# Sequence variants of an antibody Fv modelled against a Bartonella transglycosylase SLT domain-containing protein

Target, a transglycosylase SLT domain-containing protein from Bartonella (residues unprefixed): MPESFLERVAMIESKGNPNARNSKSSAGGLYQFLDSTAKQYQLNNKFDPFQATDAMARLTKNNMRYLATALGREPSQAELYLAHQQGPAGAVKLSKIPM

Starting Fv (heavy chain H:, light chain L:, each numbered sequentially): VH: EVQLVQSGAEVKKPGASVKVSCKASGYTFTQYMMHWVRQAPGQGLEWIGGIFPIDGLAKYRRKFQGRVTMTADTSTSTVYMELSSLRSEDTAVYYCTRESDYSSGYALDYWGQGTLVTVSS VL: DVQVTQSPSSLSASVGDRVTITCRSSQSLYSKYFGNLLSWYLHKPGKAPQLLIYGASNRFSGVPDRFSGSGSGTDFTLTISSLQPEDFATYYCLQLLLPPLTFGQGTKVEIK

Co-folded model of the target and the binder:
């Protein structure tokens, strides 16, 4: 897994703060995991940066497979970030919009 | 223990449709892609298509596009493959198979027992 | 579409022989995220296919160590170091890099 991609997501989502909280949702921690997503990836403590990074790597690998299957090519890092932001199905829809 | 149990053998006439089911157990159904693969008599293995059960996104081999529909029912952990406008060359054993996750390098790790579909006039 | 071609189409061998089967892909099967997305299967009449090797070189759980896989990119090999009576079957490689998933045409290993 490209470590630089995970570092970039952490900086965008929390400015690298493993204790970051979102006032409008359950999003929290280094990568701003929702409680539902944390449960899906067996992430017990989304505020633990090591647990969160492991779960984020697993999530990213699953999103890569979904995107590659749906798009018929390996996804770009921008498409991987879009899948983290919008969900993998949403990223596929947005990726098919012409410029 | 991962198990994939398929519906029983079918005999169909040309022009009809067939729907084969595959019930999964022993794992989290929505976390793994499911594929359908067939083998006609005297032929090799042929991928038909695959589906992500979480949202029903499916991809099909081009030759089956327009004749095949794959669906998933998460409440029963069951995938279905429906093949329409059947021809004699669709006579084959049809397998469902699970694609492993990232931890096992993606492969077809568990297979159903197979369903014989015979298309004859 | 990615094509994969197996060689040979069939072979005759005796128990104890070393058997080598090759799979050649029309394009690289290497994913920078997941490595070589090539797997090998054993198939006997009347039974479901069985996974032997994933990621070009990793034995699946329960597969005897006489089975080994090697290669990368476009050229891959399955080796059976000492053929056993239960190894007479048809063998398939499969590329899983991108849909459509494509099998090789198969290699039938028959008793001499």
């Amino acid at each position: 897994m490209p470590e630089s991609f995970l570092e970039r997501v952490a900086m965008i989502e929390s400015k690298g703060n493993p204790n970051a909280r979102n006032s409008k949702s359950s999003a929290g921690g280094l990568y701003q995991f929702l409680d539902s997503t944390a449960k899906q990836y067996q992430l017990n403590n989304k505020f633990d940066p090591f647990q969160a990074t492991d779960a984020m790597a697993r999530l990213t690998k699953n999103n890569m497979r979904y995107l590659a299957t749906a798009l018929g090519r390996e996804p770009s890092q921008a498409e991987l970030y879009l899948a983290h932001q919008q969900g993998p199905a949403g990223a596929v829809k947005l990726s098919k919009i012409p410029m | 223990e991962v198990q994939l149990v398929q519906s029983g053998a079918e005999v169909k006439k040309p022009g009809a449709s067939v729907k084969v089911s595959c019930k999964a157990s022993g794992y989290t159904f929505t976390q793994y892609m499911m594929h359908w693969v067939r083998q006609a008599p005297g032929q090799g293995l042929e991928w038909i298509g695959g589906i992500f059960p979480i949202d029903g996104l499916a991809k099909y081999r081009r030759k089956f596009q327009g004749r095949v529909t794959m669906t998933a029912d998460t409440s029963t952990s069951t995938v279905y493959m429906e093949l329409s406008s059947l021809r004699s060359e669709d006579t084959a054993v049809y397998y469902c198979t699970r694609e492993s996750d990232y931890s096992s390098g993606y492969a077809l790790d568990y297979w159903g027992q197979g369903t014989l579909v015979t298309v004859s006039s | 579409d990615v094509q994969v071609t197996q060689s040979p189409s069939s072979l005759s061998a005796s128990v104890g022989d070393r058997v080598t089967i090759t799979c050649r892909s029309s394009q690289s099967l290497y994913s920078k995220y997941f490595g070589n997305l090539l797997s090998w299967y054993l198939h006997k009449p009347g039974k479901a296919p069985q996974l032997l090797i994933y990621g070009a070189s990793n034995r699946f759980s329960g597969v005897p160590d006489r089975f080994s896989g090697s290669g990368s990119g476009t050229d891959f090999t399955l080796t059976i170091s000492s053929l056993q009576p239960e190894d007479f079957a048809t063998y398939y490689c499969l590329q899983l890099l991108l849909p459509p998933l494509t099998f090789g045409q198969g290699t039938k290993v028959e008793i001499k």

No experimental data were used, and all structures and effects on binding are computational predictions.

1. H:K59L/L:F34W was computed to be strongly unfavorable relative to the starting Fv, which remained the parent sequence. H:Lys59 had rested against target Thr69 and Ala70 and hydrogen-bonded to the Ala70 backbone, while L:Phe34 had lain against Lys61 and Met64. The variant could not be placed reliably on the target, and neither edit could be blamed individually.

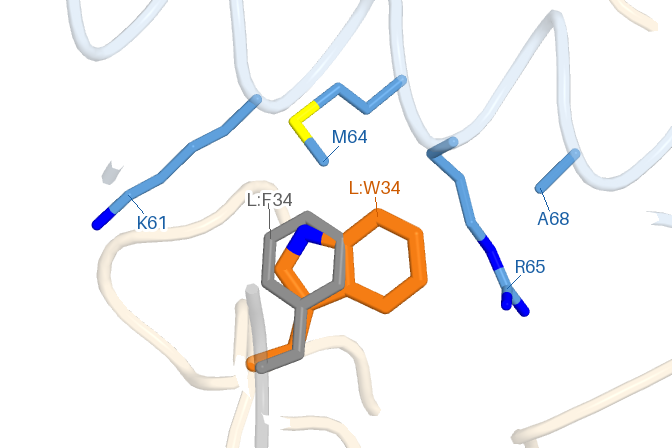
L:F34W beside target Lys61, Met64, Arg65 and Ala68, with the old side chain in gray, the new one in orange and target residues in blue. Only one of the repeated predictions is pictured each time, with dashes for its possible hydrogen bonds; only those that persist from model to model count as bonds in the text.

2. L:L97Y/L:L98Y scored level with the parent sequence and was not kept. L:Leu97 had only grazed target Arg65, whereas L:Tyr97 hydrogen-bonded to Glu74. L:Tyr98 gave up the leucine's packing against Ala68, Gly72 and Arg73, retaining just a faint contact with Gly72. The gain and the loss may have cancelled.

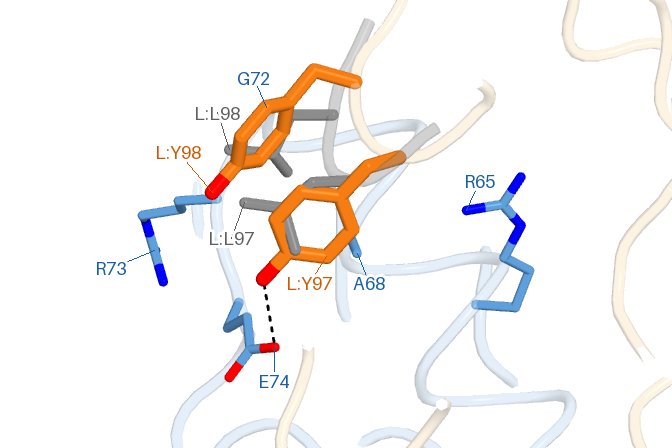
L:L97Y/L:L98Y with target Arg65, Ala68, Gly72, Arg73 and Glu74.

3. H:Y102D/L:L96F was computed to be neutral and was set aside. The packing of H:Tyr102 against target Arg58 and Lys61 gave way to a hydrogen bond between the H:Asp102 backbone and Lys61. L:Phe96 preserved the main-chain bond to Arg65 and also packed against it, as H:Phe52 and H:Glu99 now did, without net benefit.

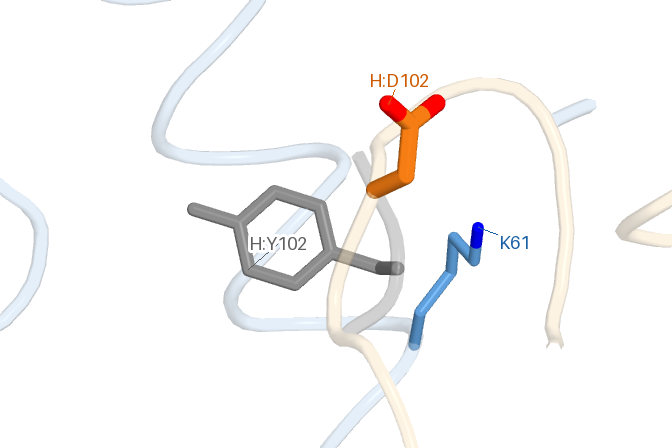
H:Y102D near target Lys61, with the old binder superimposed on the new pose.

4. L:L97H was expected neither to help nor to hurt, and the parent sequence stood. A marginal contact with target Arg65 became a hydrogen bond from the L:His97 backbone. Arg65 already had polar partners in H:Glu99 and the L:Leu96 backbone, so another perhaps added little.

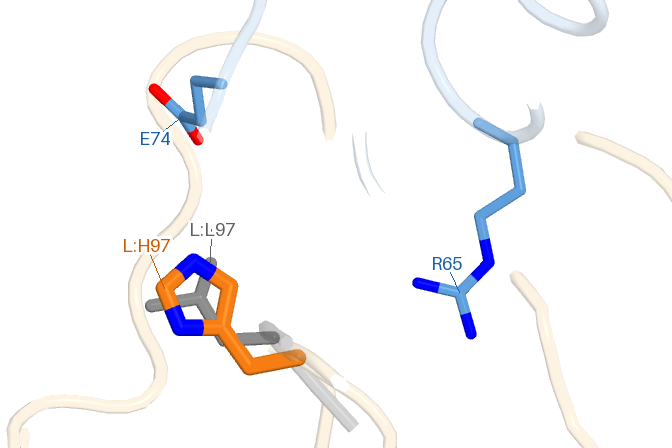
L:L97H with target Arg65 and Glu74.

5. H:D55L was far inferior by the score and was rejected. H:Asp55, in CDR-H2, had both packed against and hydrogen-bonded to Tyr66 on a target helix; with leucine, no dependable binding geometry emerged. Leucine is similar in size but its side chain cannot accept a hydrogen bond, suggesting that this polar interaction mattered.

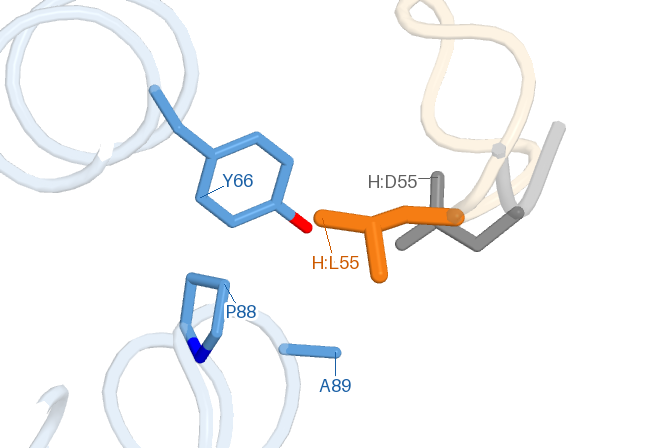
H:D55L with target Tyr66, Pro88 and Ala89.

6. H:F52T/H:D55M was expected to hurt severely and was discarded. The edits removed the aromatic ring lying against target Tyr66 and Thr69 together with the carboxylate bonded to Tyr66. The modelled complex was too uncertain to assign new contacts. Given variant 5, losing the aspartate might alone have sufficed.

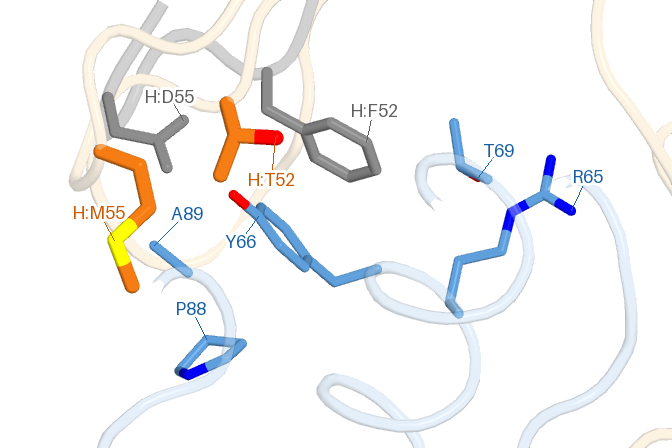
H:F52T/H:D55M with target Arg65, Tyr66, Thr69, Pro88 and Ala89.

7. L:L37R/L:L96I left the score essentially unchanged and was not adopted. L:Leu37 had merely brushed target Arg65, and L:Arg37 found no persistent partner on the target. L:Ile96 retained the hydrogen bond to Arg65, which came from the main chain and was presumably indifferent to leucine, phenylalanine or isoleucine.

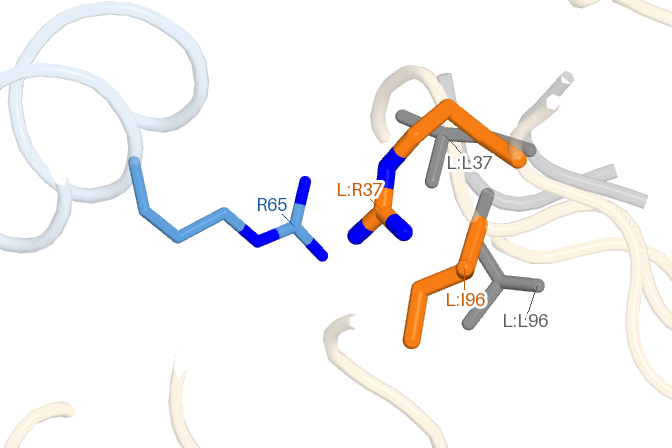
L:L37R/L:L96I with target Arg65.

8. H:D101V was computed to be favorable and entered the parent sequence. In CDR-H3, H:Asp101 had made no stable contact with the target, whereas valine packed against Lys61. H:Phe52 and H:Glu99 gained packing against Arg65, although H:Tyr102 drew away from Arg58 and Lys61, and H:Lys59 from Ala70. The hydrocarbon stem of lysine offers a nonpolar surface, which plausibly suited a small hydrophobic neighbor better than a carboxylate that is costly to desolvate.

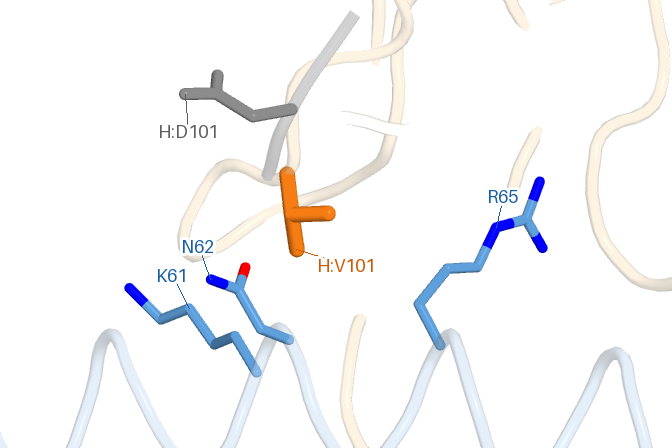
H:D101V with target Lys61, Asn62 and Arg65.

9. H:V101E/L:L98H was inferior by the score to the new parent sequence and was dropped. H:Glu101 still lay against target Lys61 but formed no salt bridge. L:His98 lost the leucine's contacts with Ala68, Gly72 and Arg73, and neighboring L:Pro99 no longer packed against Thr69. Either exchange of a nonpolar side chain for a polar one could have been responsible.

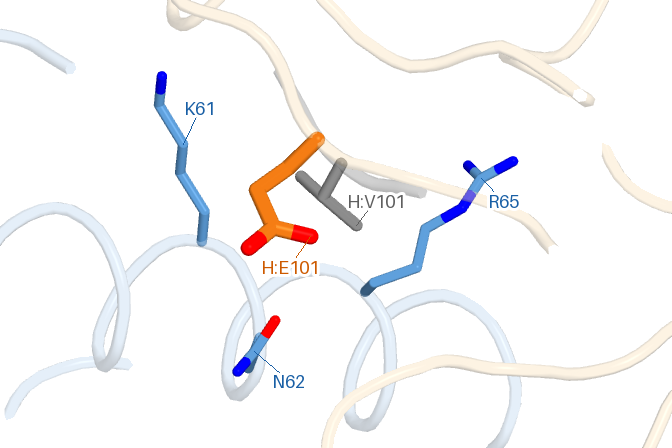
H:V101E with target Lys61, Asn62 and Arg65.

10. L:F34Q made no appreciable difference to the score, so the parent sequence was unchanged. Glutamine touched target Lys61 and Met64 only lightly where phenylalanine had packed against both. An aromatic ring therefore appeared dispensable at this CDR-L1 position.

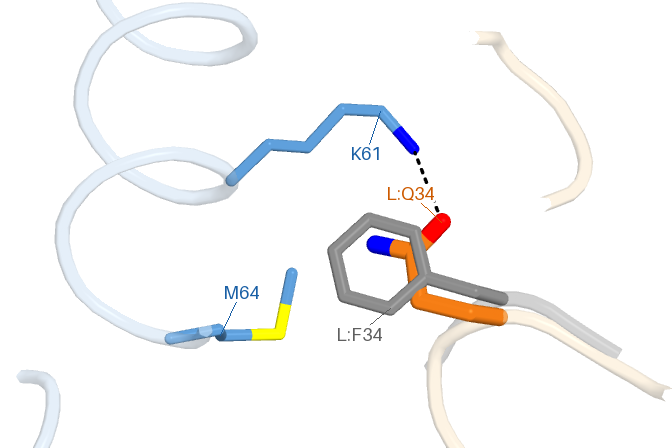
L:F34Q with target Lys61 and Met64.

11. H:F52V/L:F34Q was computed to be highly unfavorable and was rejected. H:Phe52 had spanned target Arg65, Tyr66 and Thr69, but valine reached only Tyr66; L:Gln34 maintained packing against Lys61 and Met64. Because L:F34Q alone had been neutral in the same background, the penalty most likely came from H:F52V, whose short side chain covered less of the helix.

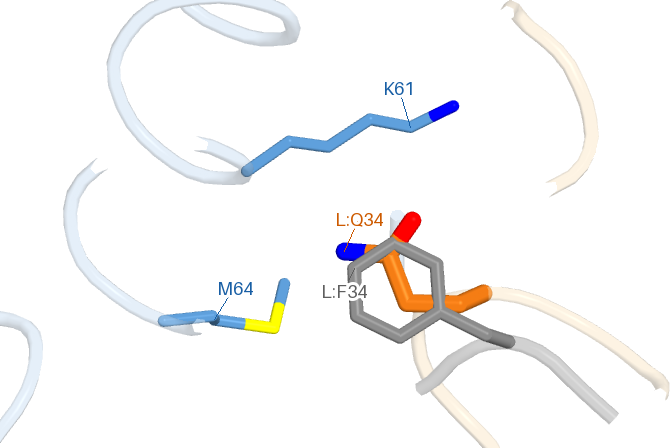
The L:F34Q edit of this pair, beside target Lys61 and Met64.

12. H:K59L/H:Y102W was expected to hurt and was not retained. Leucine contacted target Thr69 as lysine had, and tryptophan, like tyrosine, scarcely reached Lys61, so the edited sites did not explain the result. Nearby, H:Phe52 lost its packing against Arg65 and H:Leu57 against Ala70, possibly reflecting a looser fit of CDR-H2.

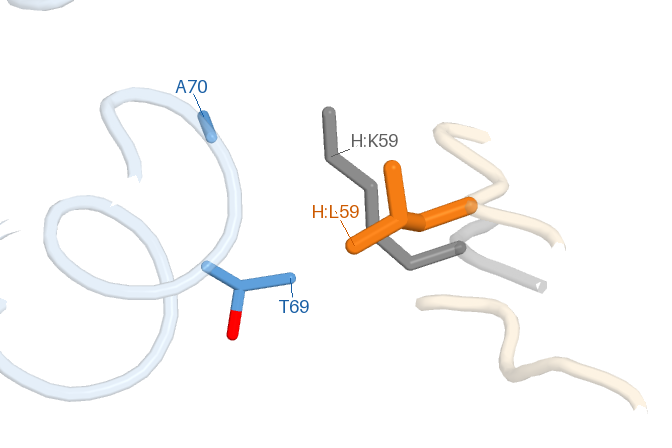
H:K59L with target Thr69 and Ala70.

13. H:F52D/L:L98I was greatly inferior by the score and was discarded. H:Phe52 had covered target Arg65, Tyr66 and Thr69, and L:Leu98 had met Ala68, Gly72 and Arg73; the variant yielded no trustworthy complex. Although the edits were not separated, replacing the ring with a small charged group seemed the likelier cause, in line with variant 11.

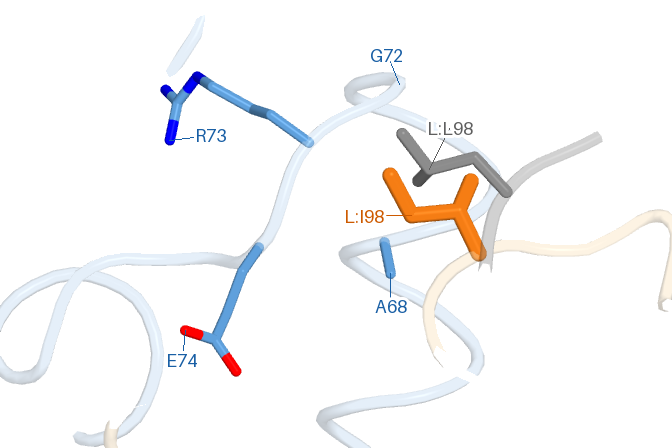
L:L98I with target Ala68, Gly72, Arg73 and Glu74.

14. H:Q31S/H:V101S was computed to be unfavorable, and the parent sequence was kept. In CDR-H1, H:Ser31 preserved the hydrogen bond to the target Gln40 backbone and added one from its own backbone to Asn62, but no longer packed against Gln40. H:Ser101 still contacted Lys61. New hydrogen bonds elsewhere, to Gln42, Lys61 and Arg65, did not compensate, perhaps because serine offered too little nonpolar surface at one or both sites.

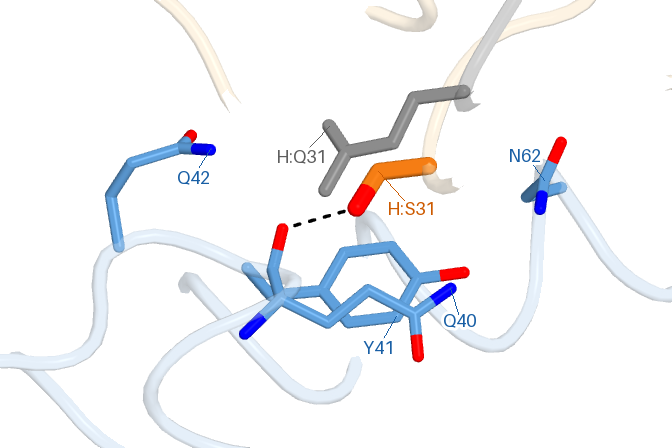
H:Q31S with target Gln40, Tyr41, Gln42 and Asn62.

15. H:D55S/L:S31R was inferior by the score and was not carried forward. H:Ser55 kept both the packing and the hydrogen bond with target Tyr66, and L:Arg31 replaced a hydrogen bond to Glu74 with a salt bridge and packing. However, L:Tyr33 lost its packing against Met64 and Glu74 and its bond to the Pro75 backbone. The bulky arginine may have displaced this tyrosine, or serine may have been a poorer partner for Tyr66.

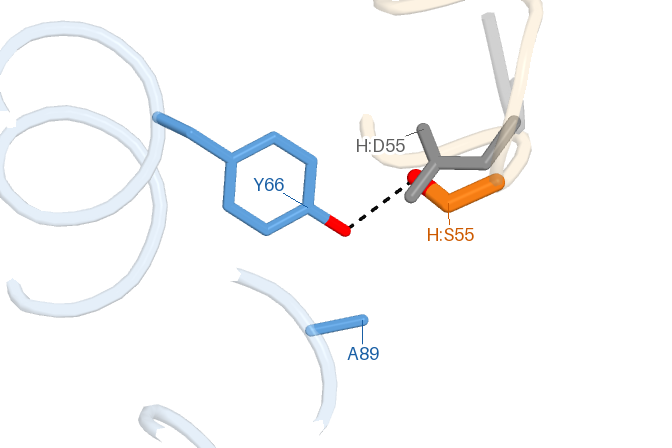
H:D55S with target Tyr66 and Ala89.

16. H:G105P was computed to have little effect and was left out. Neither glycine nor proline consistently touched the target. Neighboring H:Tyr102 and H:Tyr106 gained hydrogen bonds with target Lys61, and H:Tyr102 packed against Arg58, suggesting an adjustment of CDR-H3 that brought no net advantage.

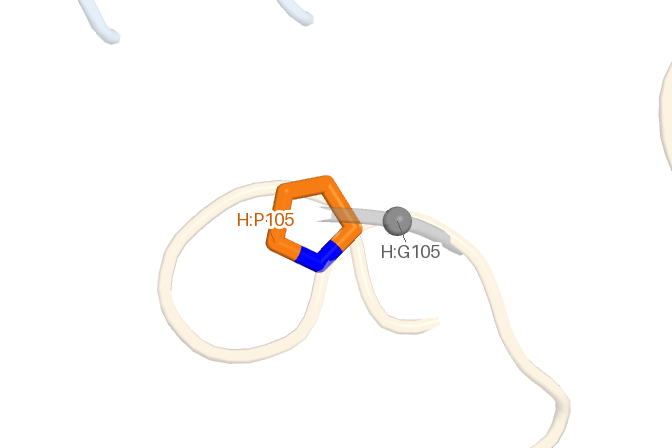
H:G105P, with no target residue near enough to be shown.

17. H:Q31V/H:L57F was expected to help, and both edits joined the parent sequence. H:Val31 gave up the hydrogen bond to the target Gln40 backbone but packed against Tyr41 as well as Gln40, while its main chain bonded to Asn62. H:Phe57 kept the leucine's contacts with Tyr66 and Ala70 and extended them to Thr69. H:Thr28 also gained a hydrogen bond to Gln42. Broader nonpolar packing was a plausible explanation, though the share of each edit was unresolved.

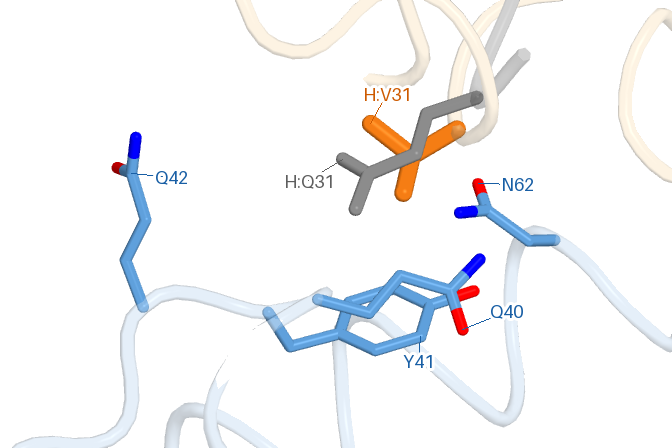
H:Q31V with target Gln40, Tyr41, Gln42 and Asn62.

18. L:Y30L/L:F34Q was superior by the score and was adopted. Direct contacts offered little explanation: L:Leu30 skimmed target Glu74 as tyrosine had, and L:Gln34 packed against Lys61 and Met64 like phenylalanine. Elsewhere, H:Tyr102, H:Ser103 and H:Tyr106 gained hydrogen bonds with Lys61, while H:Thr28 lost its bond to Gln42 and L:Tyr33 its contacts with Met1 and Glu74. The earlier neutrality of L:F34Q pointed to L:Y30L or the combination, but the parent sequence had since changed.

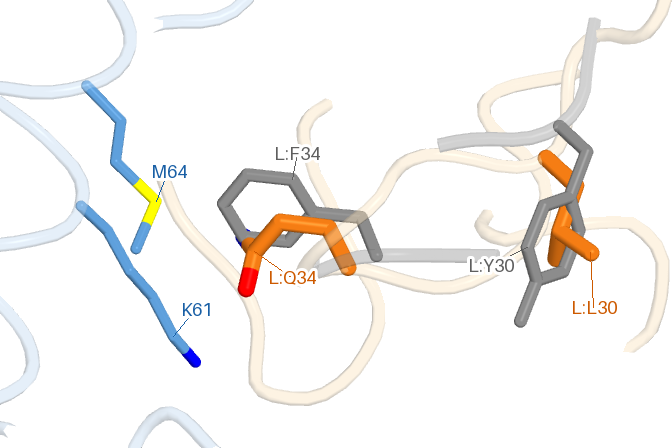
L:Y30L/L:F34Q with target Lys61 and Met64.

Variant 18 was the best design overall, carrying H:Q31V/H:L57F/H:D101V/L:Y30L/L:F34Q. It was far superior to the starting Fv by the score, and its interface was predicted with confidence.

Final Fv: VH: EVQLVQSGAEVKKPGASVKVSCKASGYTFTVYMMHWVRQAPGQGLEWIGGIFPIDGFAKYRRKFQGRVTMTADTSTSTVYMELSSLRSEDTAVYYCTRESVYSSGYALDYWGQGTLVTVSS VL: DVQVTQSPSSLSASVGDRVTITCRSSQSLLSKYQGNLLSWYLHKPGKAPQLLIYGASNRFSGVPDRFSGSGSGTDFTLTISSLQPEDFATYYCLQLLLPPLTFGQGTKVEIK

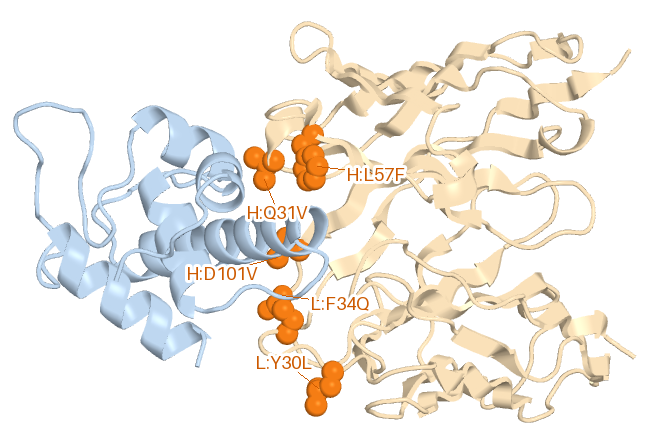
The whole final complex, with the target in pale blue, the binder in pale orange and side chains differing from the start as orange spheres.

Taken together, the predictions favored a binder that covered the helical target surface from Lys61 to Ala70. Their clearest preferences were an aromatic ring at H:52, across Arg65, Tyr66 and Thr69, and a hydrogen-bonding side chain at H:55, with aspartate the best supported. Valine was preferred to aspartate at H:101 beside Lys61, and the nonpolar pair H:Val31 and H:Phe57 was favored jointly. In the final model, Arg65 was held by a salt bridge from H:Glu99, the ring of H:Tyr106 and the L:Leu96 backbone. L:Ser31, L:Lys32, L:Tyr33 and L:Leu98 engaged the target loop from Gly72 to Pro75. Positions L:96 and L:97 tolerated different side chains, and L:34 accepted glutamine.

The predictions argued most strongly against small residues at H:52 and nonpolar ones at H:55. On the weaker evidence of paired edits, they also disfavored leucine at H:59 and glutamate or serine at H:101. Added hydrogen bonds or a new salt bridge did not ensure better predicted binding, particularly where existing packing was lost.